# Mutating a nanobody against SepF

The target is cell division protein SepF.

Target sequence: MADAGHRVPEVLVIVPTSFEEIPHVVQALREYKSVVLNLAAMSPDYTQRTIDFITGGTHAMDGNCERIGEGIFLFTPNCVRVSNQNQTSSV

Starting nanobody, numbered sequentially along the chain: QVQLVESGGGLVQPGGSLRLSCAASRSVPRPIAEGWYRQAPGKERESVASHIGGSFILYADSVKGRFTISRDNAKNTVYLQMNSLKPEDTAVYYCTTALDGVTPESWGQGTQVTVSS

Here is the predicted structure of the unmutated complex.
Amino acid sequence: MADAGHRVPEVLVIVPTSFEEIPHVVQALREYKSVVLNLAAMSPDYTQRTIDFITGGTHAMDGNCERIGEGIFLFTPNCVRVSNQNQTSSV
Amino acid sequence: QVQLVESGGGLVQPGGSLRLSCAASRSVPRPIAEGWYRQAPGKERESVASHIGGSFILYADSVKGRFTISRDNAKNTVYLQMNSLKPEDTAVYYCTTALDGVTPESWGQGTQVTVSS
């Protein structure tokens, strides 16, 4: 039985349709998974709440949050190295 | 659906290098995530390197500094350059793409990498 130690790097792409799915995203981060969250299917009324909820949970775990597109976010646990290829090419 | 074909695997000595390629059967709209997983005997499949949103790169700690992911858009091909290979890197390597999270992920059939003297 594999538990507690499912610290195998994984990248999940999640497209939630309701706010009740959002705690599962935080749980994925607790399991050391990175999450690409695409909010395109979620009601605009819940978008900011969703961002605030997951951002708070991610920071509580010393993880990272990045906006990668319109309504698309990357949340990573603290054990994943993230680099941005474009950070030195901007004017 | 798009088919992904990996190539470039093989047997190499410790400290050696290999370059894996992942060719798509047709042009794919800019995927939200693409990259490489590996699975060693008796272990779970793990993410090795990923491109996210076109500009962010994630590496597993075990390969940071030794592996580099890149993409050639003209050829619809994603590469994994593997340097300073160790016996621990022995695994079947799979490439994958995710368009948006609604369309099922595409996976290749895998290519074997063996690092042994």

All structures and binding outcomes here are computed predictions, and none comes from an experiment.

## Phe56Ser

What happens when Phe56, in the binder's CDR2, becomes a small, polar serine?

Prediction: The variant is expected to be a much weaker binder. Phe56 rests against target residues Glu66, Ile68, Leu74, Val82 and Asn84, whereas the serine variant cannot be placed reliably on the target. Losing the ring probably leaves this largely hydrophobic patch uncovered. The starting design remains the baseline.

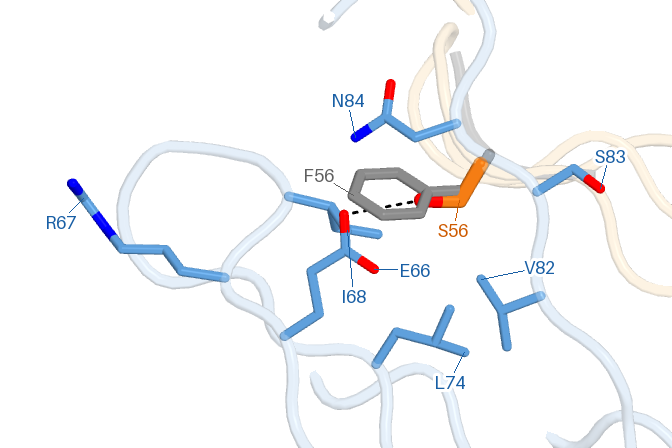
Phe56Ser, with the old side chain gray, the new one orange and target residues, including Ile68, Leu74 and Val82, blue. These views use one predicted model apiece and draw its polar contacts as dashes; the text goes by what most predictions agree on, which may be fewer bonds.

## Tyr59Ser

How does serine fare in place of another CDR2 aromatic, Tyr59?

Prediction: This mutation is expected to help. Both residues make a backbone-to-backbone hydrogen bond with target Arg81, which needs no ring. Elsewhere, binder Ser55 gains a hydrogen bond to target Asn86, though the contacts at position 59 do not themselves explain the improvement. Ser59 joins the baseline.

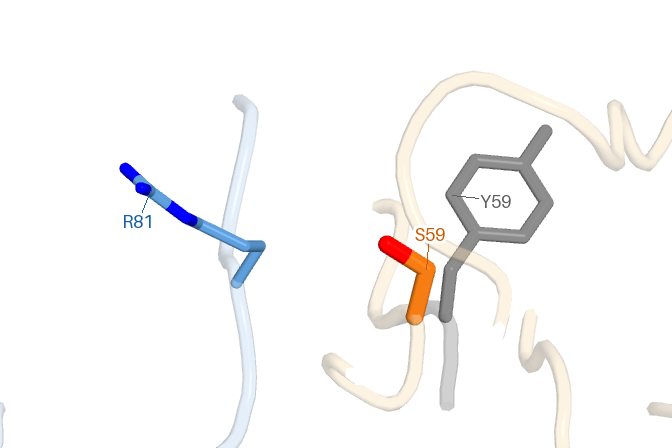
Tyr59Ser beside target Arg81.

## Leu58Glu

What follows if CDR2's Leu58 gives way to a negatively charged glutamate?

Prediction: Binding is predicted to be far weaker. Leu58 nestles among Leu74, Thr76, Val80 and Val82 on the target's strands, and with glutamate no dependable binding arrangement emerges. The likely cost is stripping water from a charge in mostly nonpolar surroundings. Leu58 stays.

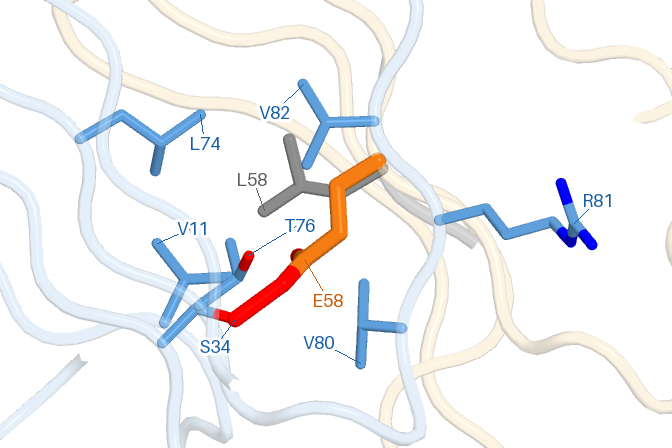
Leu58Glu with target Leu74, Thr76, Val80 and Val82.

## Phe56Tyr

Tyrosine adds a hydroxyl to the ring at binder position 56. What does that do?

Prediction: It is expected to hurt badly. Like phenylalanine in the baseline, tyrosine touches target Glu66, Ile68, Leu74 and Asn84, and it adds a hydrogen bond to Asn84. Binder Glu46 also meets target Pro9, while binder Ser55 loses its bond to target Asn86. These changes do not readily explain so large a drop, although the hydroxyl may be awkward to accommodate. Phe56 is kept.

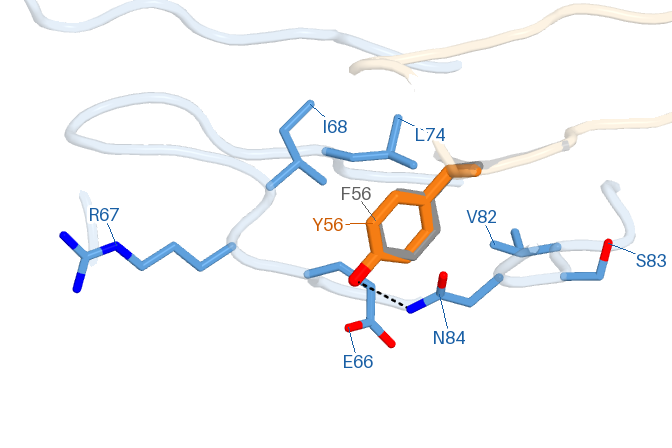
Phe56Tyr with target Glu66, Ile68, Leu74 and Asn84.

## Phe56Gly

What if binder position 56 holds glycine, which has no side chain?

Prediction: A much weaker binder is expected. The ring's contacts with target Glu66, Ile68, Leu74 and Asn84 give way to an uncertain complex. Lost hydrophobic packing is the probable cause, perhaps compounded by a more flexible backbone. The baseline stands.

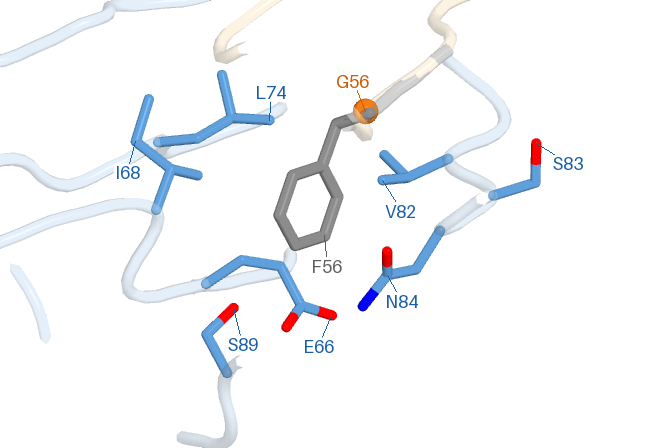
Phe56Gly laid onto the baseline's pose, near target Ile68, Leu74 and Val82.

## Ser55Gln

How does the binder respond when CDR2's Ser55 becomes the longer glutamine?

Prediction: Predicted binding is stronger. The backbone hydrogen bond with target Gln85 persists, and a hydrogen bond to target Asn86, in a loop, is exchanged for one to Asn84, in a strand. The longer amide may reach a better-placed partner. Gln55 is carried forward with Ser59.

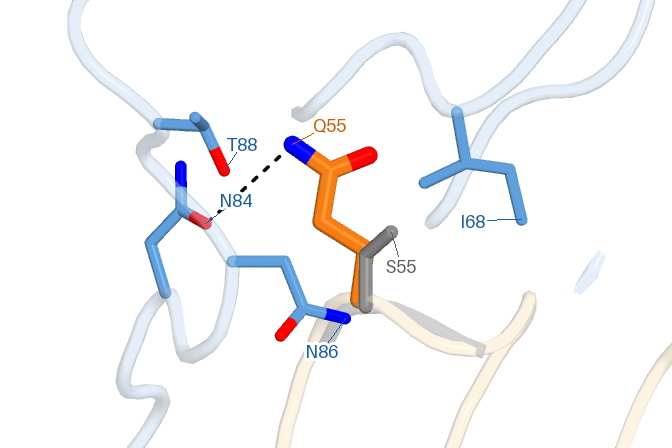
Ser55Gln with target Asn84 and Asn86.

## Ile57Gln

Does it matter if the hydrophobic Ile57 of CDR2 turns into a polar glutamine?

Prediction: Expected binding is about the same. Glutamine preserves the backbone hydrogen bond with target Ser83 and adds a contact with target Gln85. This position seems to contribute mainly through its backbone. The baseline keeps Ile57.

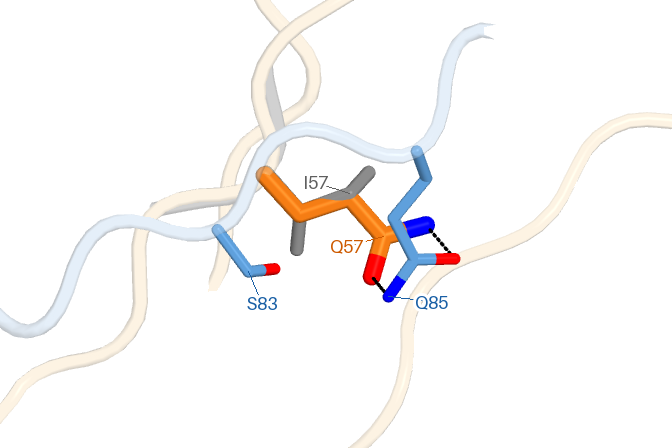
Ile57Gln beside target Ser83 and Gln85.

## Ser59Gln

What does glutamine do in place of the binder's Ser59?

Prediction: It is expected to make little difference. Either residue forms the same backbone hydrogen bond with target Arg81, and the longer side chain finds no additional partner. Ser59 remains.

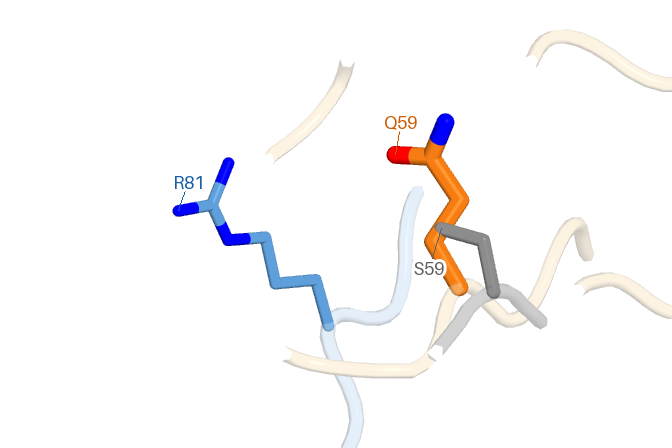
Ser59Gln next to target Arg81.

## Ile52Leu

Leucine is an isomer of isoleucine. What comes of using it at position 52 in CDR2?

Prediction: The variant is expected to bind far more weakly. Both side chains lie against target Val36 and Leu74. New contacts even appear, from binder Ile32 and Asp100 to target Asn38 and from binder Gln55 to target Asn86, so the contacts leave the loss unexplained. Isoleucine's branch near the backbone may suit the local shape better, and Ile52 is retained.

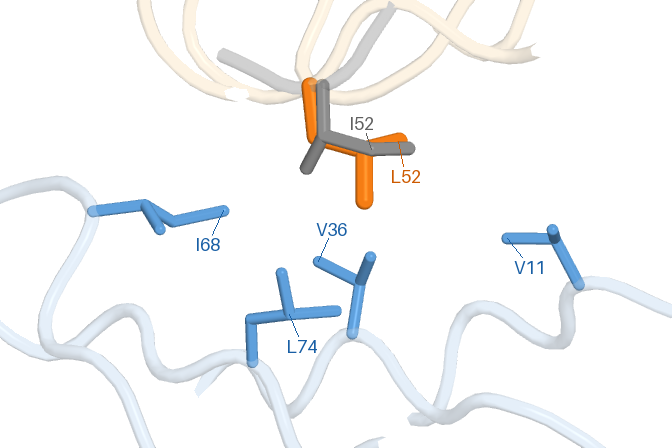
Ile52Leu with target Val36 and Leu74.

## Gly101Phe

What is the effect of replacing Gly101, in the binder's CDR3, with a bulky phenylalanine?

Prediction: A stronger binder is expected. Glycine only grazes target Val13 and Val15, while the ring settles against both and extends to Val36, Asn38 and Ile72. Binder Ile32 gives up its packing with target Val36 and Ile72, binder Val102 loses target Val15, and binder Ala60 gains target Pro9. One large ring plausibly covers this hydrophobic patch better than the smaller side chains did. Phe101 enters the baseline.

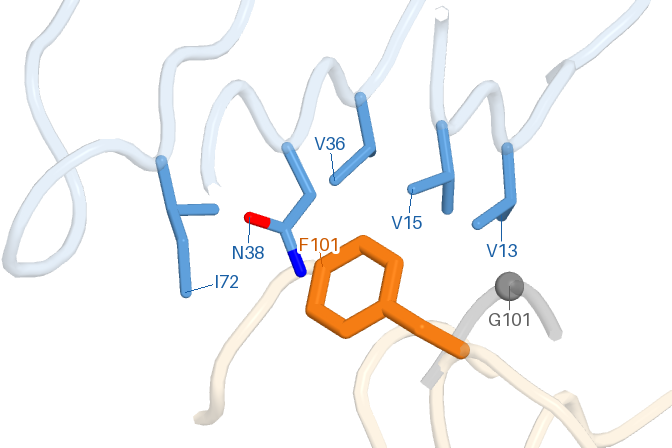
Gly101Phe with target Val13, Val15, Val36, Asn38 and Ile72.

## Phe56Val

How does valine, a compact hydrophobic residue, compare with the binder's Phe56?

Prediction: Predicted binding is much weaker. Phenylalanine spans target Glu66, Ile68, Leu74, Val82 and Asn84, but the valine variant has no trustworthy placement. Taken with serine, glycine and tyrosine, this suggests that the site needs both the ring's reach and its nonpolar tip. Phe56 stays.

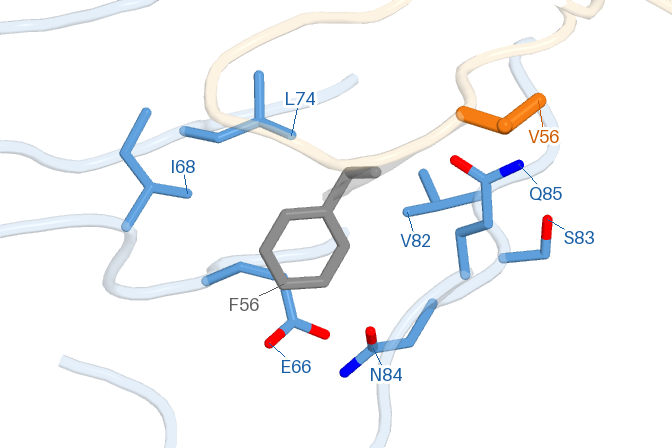
Phe56Val overlaid on the baseline's pose, with target Ile68, Leu74 and Val82.

## Ser59Asp

What changes when binder position 59 takes on the negative charge of aspartate?

Prediction: Binding is predicted to be essentially unchanged. Aspartate retains the backbone hydrogen bond with target Arg81 and adds a salt bridge to it. The attraction may be offset by the cost of drawing both charges away from water. The baseline continues with Ser59.

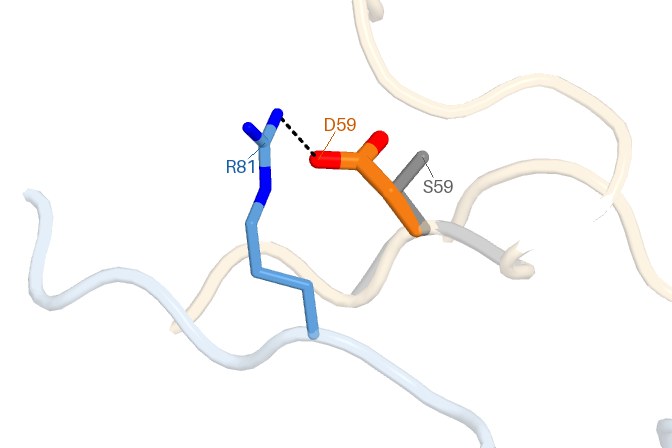
Ser59Asp alongside target Arg81.

## Ile32Val

In CDR1, what results from shortening Ile32 by one carbon, to valine?

Prediction: The mutation is expected neither to help nor to hurt. In this baseline, Ile32 only brushes target Val13 and Val36. Valine sits against Val13, and binder Lys64 picks up a contact with target Arg81. With binder Phe101 covering the patch, position 32 may have little left to contribute. Ile32 is kept.

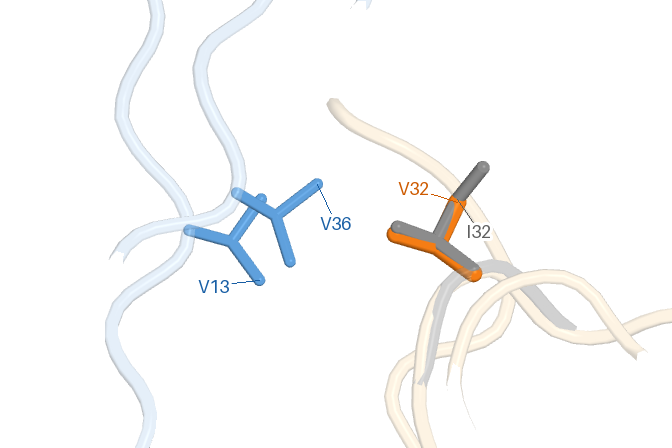
Ile32Val near target Val13 and Val36.

## Phe101Pro

How does CDR3 take a rigid proline in place of Phe101?

Prediction: This is expected to hurt greatly. Proline touches target Val15 and Asn38 but loses Val13, Val36 and Ile72. Binder Gln55 gains packing and a hydrogen bond with target Asn84, apparently too little to repay the lost hydrophobic cover. Proline may also constrain the loop. Phe101 remains.

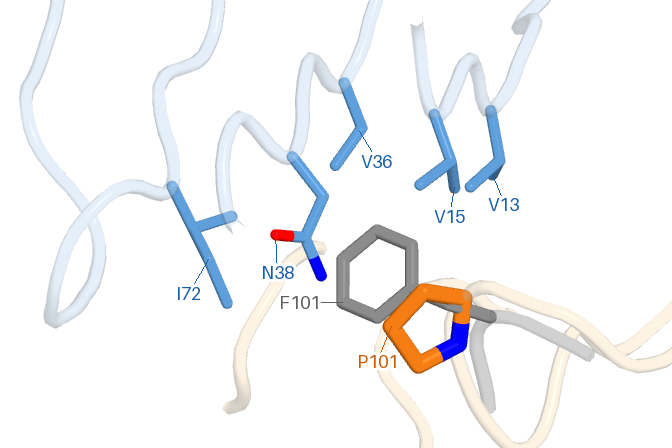
Phe101Pro with target Val13, Val15, Val36, Asn38 and Ile72.

## Phe101Val

And what does a branched, nonpolar valine do at binder position 101?

Prediction: The variant is expected to be a far weaker binder. Valine holds on to target Val13, Val15 and Asn38 but falls short of Val36 and Ile72, while binder Gln55 again gains its contacts with target Asn84. Glycine, proline and valine all miss Val36 and Ile72, which points to reach as the ring's advantage. The baseline is unchanged.

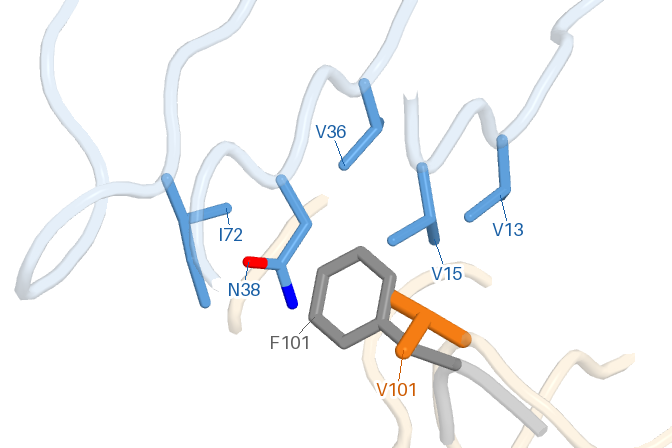
Phe101Val among target Val13, Val15, Val36, Asn38 and Ile72.

## Ile57Leu

What happens when isoleucine is swapped for leucine at position 57 in CDR2?

Prediction: Predicted binding holds about level. Both residues form the backbone hydrogen bond with target Ser83 and lean on target Gln85. As with glutamine, the side chain's identity appears to matter little here. Ile57 stays.

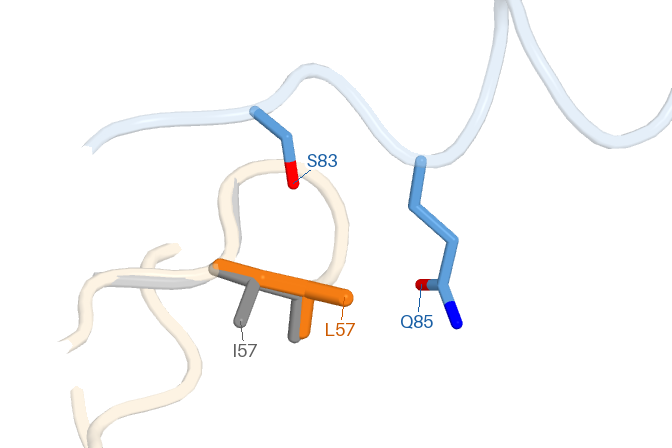
Ile57Leu beside target Ser83 and Gln85.

## Tyr59Ser, Ser55Gln and Gly101Phe together

The best design carries these three mutations and is expected to be a much stronger binder than the starting nanobody.

Final sequence: QVQLVESGGGLVQPGGSLRLSCAASRSVPRPIAEGWYRQAPGKERESVASHIGGQFILSADSVKGRFTISRDNAKNTVYLQMNSLKPEDTAVYYCTTALDFVTPESWGQGTQVTVSS

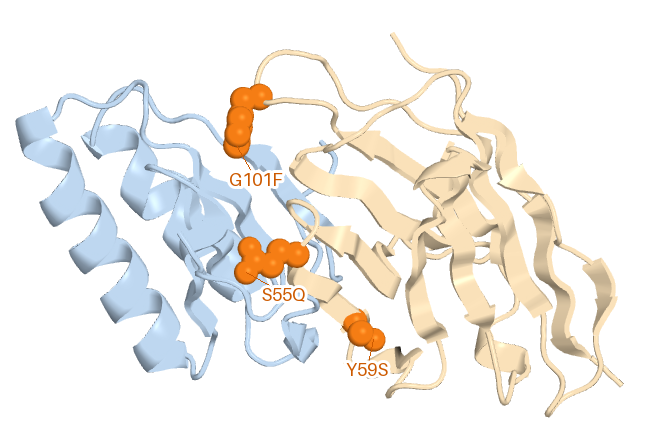
The whole final complex, with the target pale blue, the binder pale orange and the side chains that differ from the start as orange spheres.

The predictions favor a binder that covers two hydrophobic patches on SepF's strands. Binder Ile52, Phe56 and Leu58 gather around target Leu74, and binder Phe101 stretches from target Val13 and Val15 to Val36 and Ile72. Among the residues tried, the preferences are isoleucine at 52, phenylalanine at 56 and 101, and nonpolar leucine at 58.

Binder positions 55, 57 and 59 form backbone hydrogen bonds with target Gln85, Ser83 and Arg81, and seem to allow more choice of side chain. Glutamine is favored over serine at 55. Isoleucine, leucine and glutamine fare alike at 57, as do serine, glutamine and aspartate at 59, where serine is preferred to tyrosine.

The predictions argue against shrinking either phenylalanine, adding a hydroxyl to the ring at 56, moving the branch at 52 or placing a negative charge at 58. They favor preserving a close nonpolar fit, since an extra hydrogen bond or salt bridge does not by itself ensure stronger predicted binding.